Q: The starting design is a nanobody against a putative PIN family toxin from a toxin-antitoxin system of the Microgenomates group.

Target: MIKVFLDANVLFSAANSPTGGSAYVVELARAGKLRLFSSRLAVKEAERNLREKSTEAALLRFYDLLDEVTIELFDTNRARAKKSWEYLVGAKDAPILAAAIVSKAQFLITLDKKHFLNPQVLGIDLPIKILRPGGFIENYL

Starting nanobody: EVQLVESGGGLVQAGGSLRLSCVASGIRVRDHPLAWYRQPPGNERDWVATIVEDETAYADSVKGRFTVSRDNAKNTLYLQMNSLEPEDTATYYCWDQIKDIWGQGTLVTVSS

In silico complex, binder last:
Amino acid sequence: MIKVFLDANVLFSAANSPTGGSAYVVELARAGKLRLFSSRLAVKEAERNLREKSTEAALLRFYDLLDEVTIELFDTNRARAKKSWEYLVGAKDAPILAAAIVSKAQFLITLDKKHFLNPQVLGIDLPIKILRPGGFIENYL
Amino acid sequence: EVQLVESGGGLVQAGGSLRLSCVASGIRVRDHPLAWYRQPPGNERDWVATIVEDETAYADSVKGRFTVSRDNAKNTLYLQMNSLEPEDTATYYCWDQIKDIWGQGTLVTVSS
């Protein structure tokens, strides 16, 4: 079964836009087509952003998502993650990349153009593929 | 089926130029991050350049000398190599990051 690690912005988008690509990836997991991974850091960041920048309805959909869909959580040591990955994705995103790699997910799904979806990061042959929800849907389903 | 086919390699004198081509099928080059790698004789593959949408990145050793580009109408990725040095001698591969598919490679030999 395909193992997919979700960045915070994909979790946010799935709750905020229930008909979008991020939400569709979550629905595939609900249907038993995928295993979803993330980290406590990513989940907390998505919740915070929904509370601060979106509607109560979106926040409630996020809590429904967490209750109804199994998301396996992986965390890493922040100092070790920064040592390994800060040069590539920056200090803030190094723990997310480290957790995604440790999880053995095949894909890290993100919407972050600045720190993940850029030519330097995408040119490196990492043990995980990094792409947008739409790119995943088009190429692996 | 996704295929990547490199061409344009050959023998060139130091200081010369070559343009490599990578013709893709089964994907649209506009939609995928695409990279050039090179494998010097007896060594590992090294990253050379990547193109994602309108953005590019280069290894330090080739900055200012090599340019990656693509032609969406021809579904082709290019690597323009200028000011070639003997250390640029390698088999050059194109790579589709999403599909994790490599071409067969094209040999570039730079003589002194």

How does it sit?

A: With each chain numbered sequentially, not by an antibody scheme, CDR2 gathers around target Pro119, and its Glu53 forms salt bridges with target Lys113 and Arg132. Binder Pro33, Tyr37, Trp47 and Trp95 cover the target's Leu122 to Asp125, while CDR3 reaches its helical Asn139 and Tyr140. All structures and outcomes here are computed predictions, not assay results.

Q: Each step alters the best design so far, the template. What does p.Ile98Ser in CDR3 do?

A: It ranks worse. Serine keeps the backbone hydrogen bond to target Tyr140 but loses isoleucine's packing against Asn139 and Tyr140, probably because it is too short.

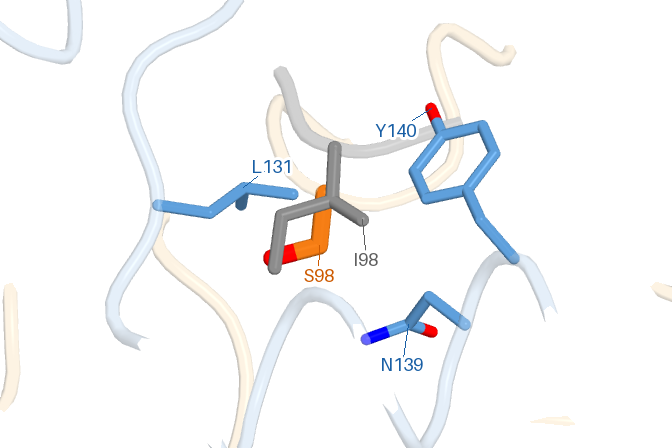
Binder change p.Ile98Ser, with the old side chain gray, the new one orange, and target Leu131, Asn139 and Tyr140 blue. Throughout, dashed lines are the polar contacts of just the one model drawn; the text counts only contacts that most of the models share.

Q: And p.Ile98Leu?

A: This scores below the template. The backbone bond survives, but packing shifts from target Asn139 and Tyr140 to Leu131. The two side chains are isomers, so shape seems to matter beyond hydrophobicity.

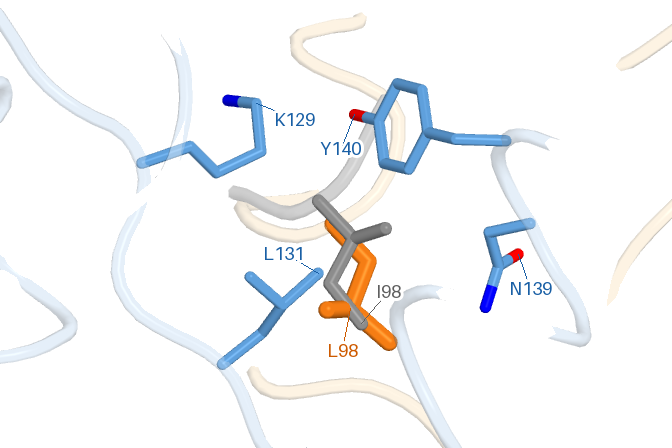
The p.Ile98Leu change beside target Lys129, Leu131, Asn139 and Tyr140.

Q: What about p.Glu55Met in CDR2?

A: It is predicted to diminish binding sharply. Glutamate rests against target Pro119, whereas the methionine variant cannot be placed reliably, so contacts cannot explain the drop.

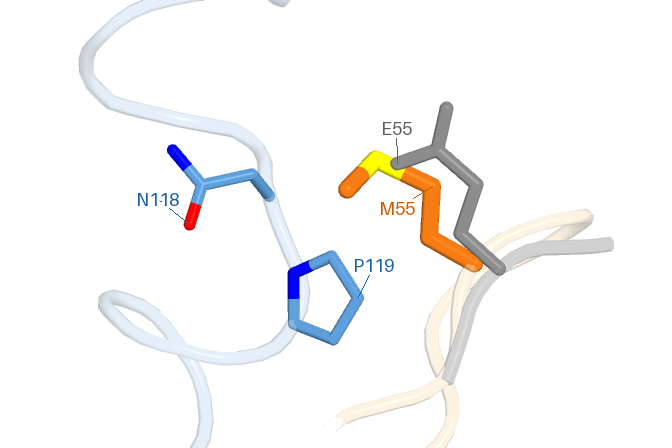
The p.Glu55Met variant overlaid on the earlier pose, near target Asn118 and Pro119.

Q: How does p.Asp100Gly in CDR3 fare?

A: It ranks better and becomes the template. Aspartate lies against target Lys129 but also near the negatively charged Asp125. Glycine only grazes Lys129, and relief of that charge repulsion plausibly outweighs lost packing, including that of binder Ile98 against target Tyr140.

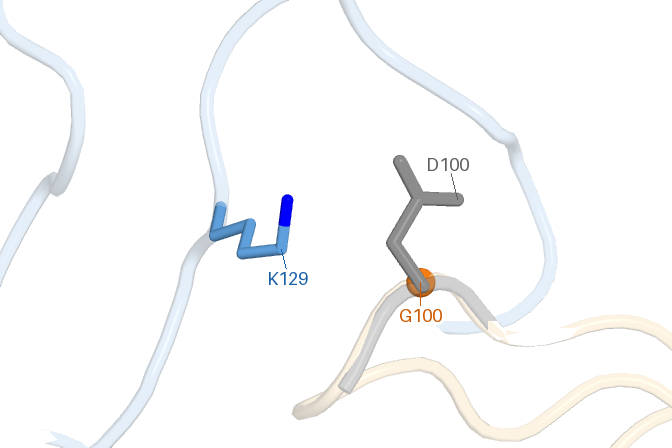
The p.Asp100Gly change beside target Lys129.

Q: What follows from p.Ile98His?

A: The predicted effect is negative. Histidine retains isoleucine's contacts with target Asn139 and Tyr140, adding a hydrogen bond to Asn139 and packing against Leu131. Those gains do not explain the result; perhaps a polar ring fits less comfortably.

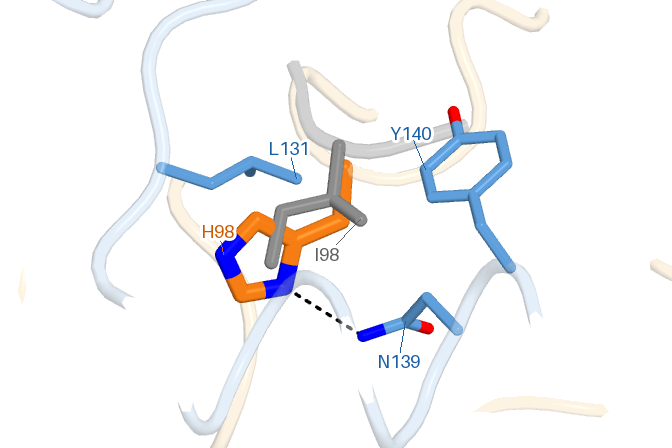
The p.Ile98His change with target Leu131, Asn139 and Tyr140.

Q: And p.Ala57Val in CDR2?

A: It is expected to reduce affinity. Alanine touches target Pro119 and Gln120, valine only Pro119, and binder Trp47 loses contact with target Gly123. The added bulk may nudge the nanobody away from this helix.

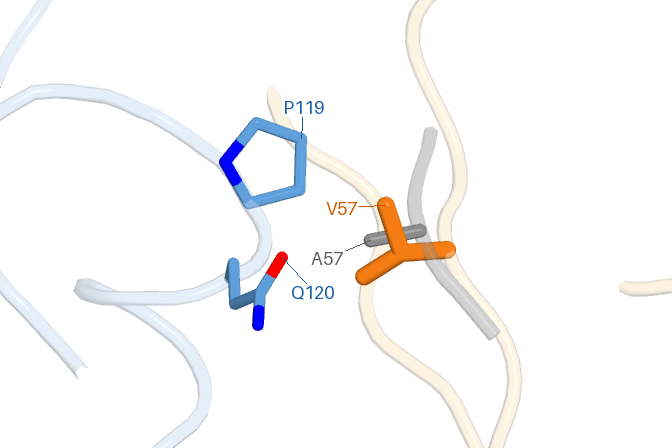
The p.Ala57Val change beside target Pro119 and Gln120.

Q: What happens with p.Thr50Phe, also in CDR2?

A: It scores far below the template. Threonine sits against target Pro119 and Gly123 and hydrogen-bonds to the Pro119 backbone. No dependable pose emerges with phenylalanine, which lacks the hydroxyl and may be too large.

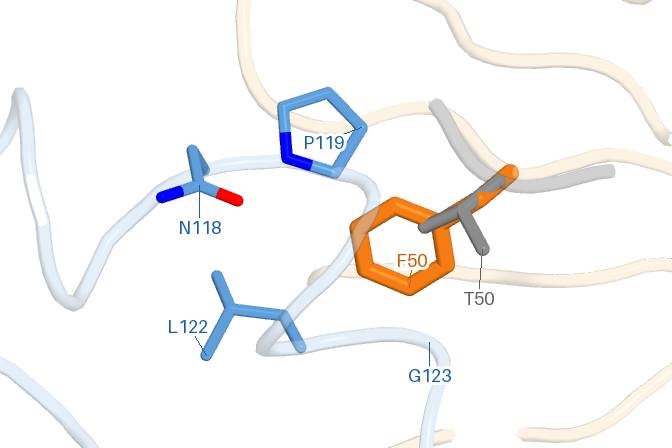
The p.Thr50Phe change among target Asn118, Pro119, Leu122 and Gly123.

Q: How about p.Gln97Tyr in CDR3?

A: The predicted effect is strongly negative. Glutamine lies against target Leu122 and hydrogen-bonds to the backbone of Ile130, in a strand. The variant's placement is uncertain, so it is only an inference that a rigid ring cannot do both jobs.

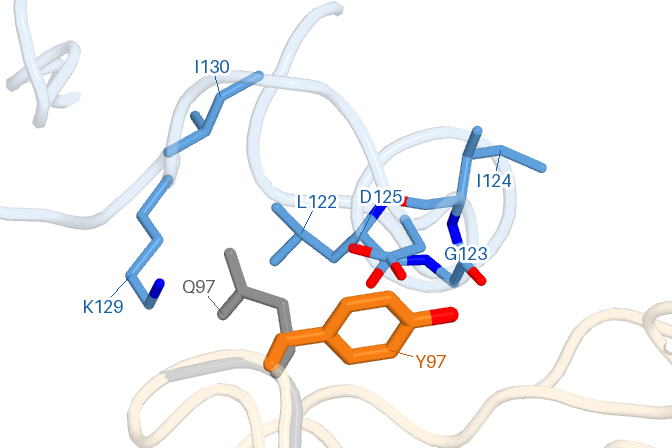
The p.Gln97Tyr variant overlaid on the earlier pose, near target Leu122 to Asp125, Lys129 and Ile130.

Q: What does p.Thr56Val in CDR2 do?

A: It ranks about the same, and the template stays. Both residues merely brush target Pro119, so replacing a hydroxyl with a methyl apparently matters little.

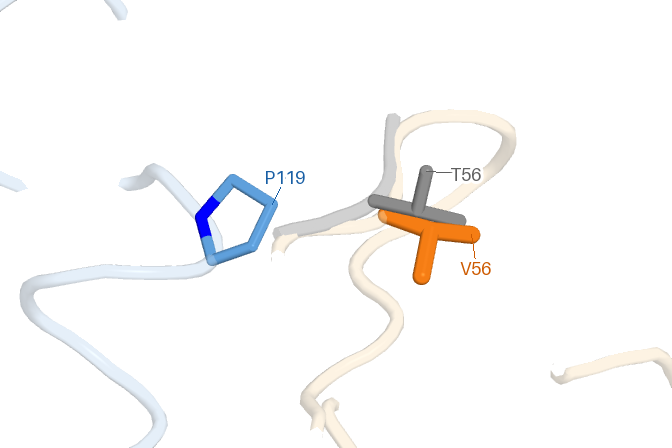
The p.Thr56Val change near target Pro119.

Q: And p.Ile98Trp?

A: This ranks far worse. Tryptophan keeps isoleucine's contacts and adds target Leu131 and Gly135. Binder Trp47 gains packing against target Gln120, and binder Lys99 a backbone hydrogen bond to target Tyr140. However, binder Gln97 loses its bond to target Ile130, suggesting that accommodating the large ring disturbs a more valuable interaction.

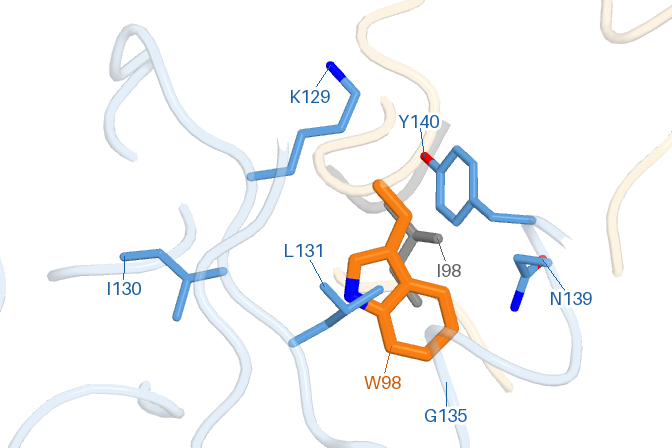
The p.Ile98Trp change with target Lys129 to Leu131, Gly135, Asn139 and Tyr140.

Q: Where does p.Gln97Asn land?

A: It scores below the template. Asparagine hydrogen-bonds to the backbone of target Leu122, giving up glutamine's packing there and its bond to Ile130. The same amide, one carbon shorter, probably cannot reach the strand.

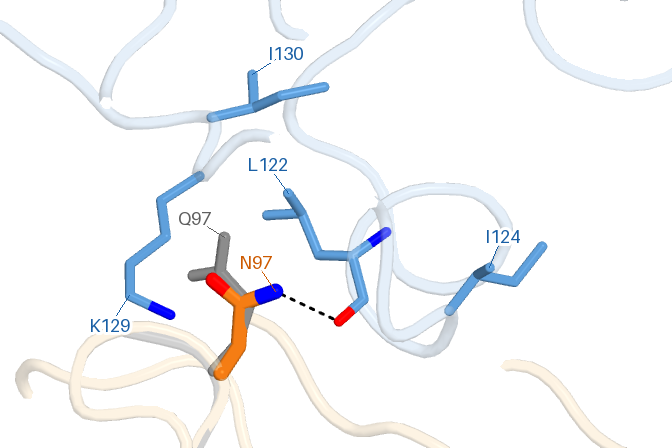
The p.Gln97Asn change among target Leu122, Ile124, Lys129 and Ile130.

Q: What about p.Lys99Leu in CDR3?

A: It is predicted to boost binding and joins Gly100 in the template. Leucine keeps lysine's packing against target Asn139, though the hydrogen bond to that residue's backbone goes. A less flexible, uncharged side chain may pack at lower cost, having no charge to pull out of water.

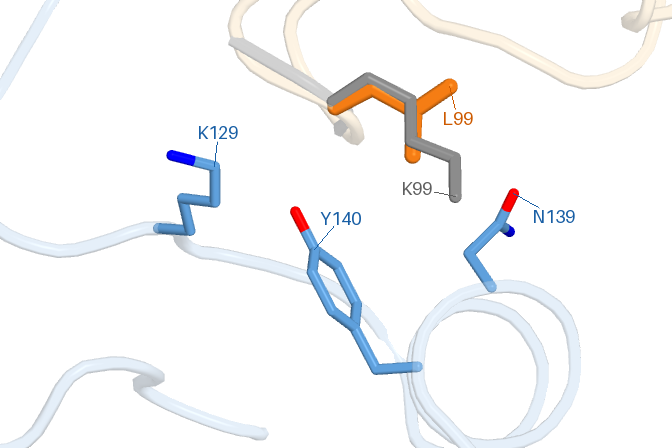
The p.Lys99Leu change beside target Lys129, Asn139 and Tyr140.

Q: How does p.Gln97Ile compare?

A: It is expected to reduce affinity greatly. The nanobody adopts a different pose, with isoleucine against target Tyr63 instead of Leu122 and Ile130. Its side chain cannot hydrogen-bond, which fits the idea that glutamine helps anchor the original arrangement.

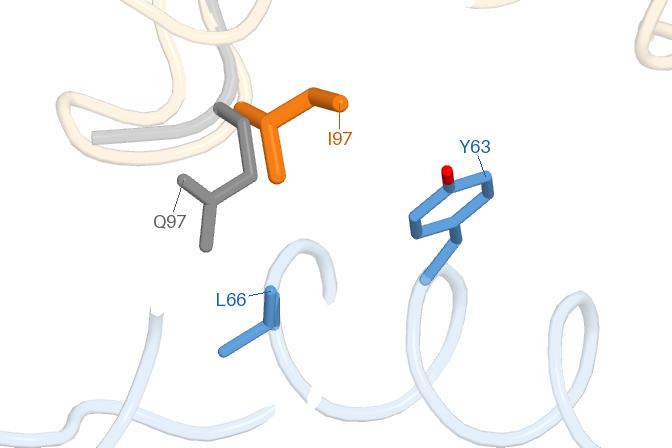
The p.Gln97Ile change near target Tyr63 and Leu66, with the old binder overlaid on the new pose.

Q: And p.Leu99Gly?

A: That ranks far worse. Leucine's packing against target Asn139 disappears, leaving only faint contact with Lys129 and Tyr140. This position seems to need a substantial side chain, and glycine may also loosen the loop.

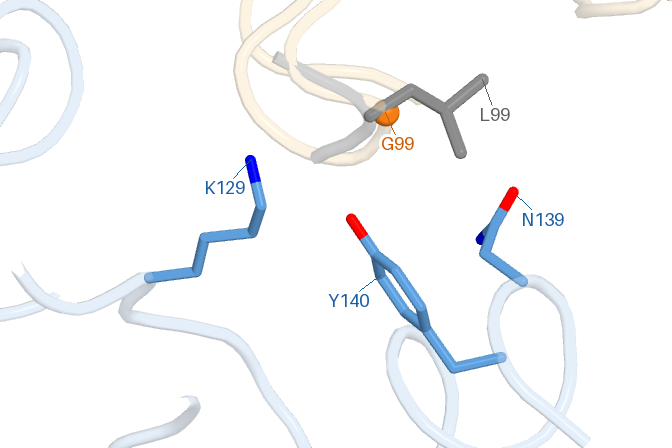
The p.Leu99Gly change with target Lys129, Asn139 and Tyr140.

Q: What comes of p.Gly100Ile?

A: The predicted effect is negative, and large. Isoleucine presses against target Lys129, which glycine hardly meets. Since uncharged isoleucine, like aspartate, trails glycine, small size or backbone freedom probably matters here as well as charge.

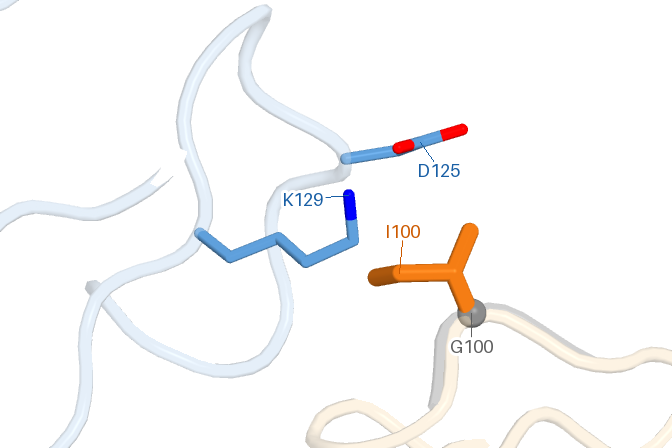
The p.Gly100Ile change beside target Asp125 and Lys129.

Q: Which design is best overall?

A: The one carrying p.Lys99Leu+p.Asp100Gly. It ranks far better than the start, and its interface is confidently predicted, although binder Asp31 lies near the similarly charged target Glu138.

Final nanobody: EVQLVESGGGLVQAGGSLRLSCVASGIRVRDHPLAWYRQPPGNERDWVATIVEDETAYADSVKGRFTVSRDNAKNTLYLQMNSLEPEDTATYYCWDQILGIWGQGTLVTVSS

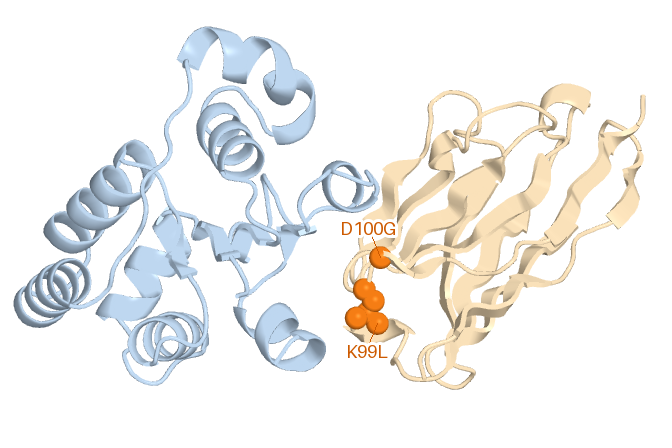
The whole final complex, with the target pale blue, the binder pale orange and the side chains changed by p.Lys99Leu+p.Asp100Gly as orange spheres.

Q: What does this target want from a binder?

A: Around the target's Pro119 helix, the predictions favor compact binder residues, Thr50 and Ala57, with Glu55 retained. Binder Tyr37 and Trp95 on target Gly123 to Asp125, and binder Glu53 paired with target Arg132, also carry the modelled interface, though no step tests them.

In CDR3, they favor Gln97 reaching the target's Ile130 backbone, aliphatic Ile98 and Leu99 against target Asn139, and glycine at 100. They disfavor added bulk at binder positions 50 and 57, rings at 97 or 98, trimming the side chains at 97 to 99, and negative charge or bulk at 100. Additional contacts alone do not earn a better prediction.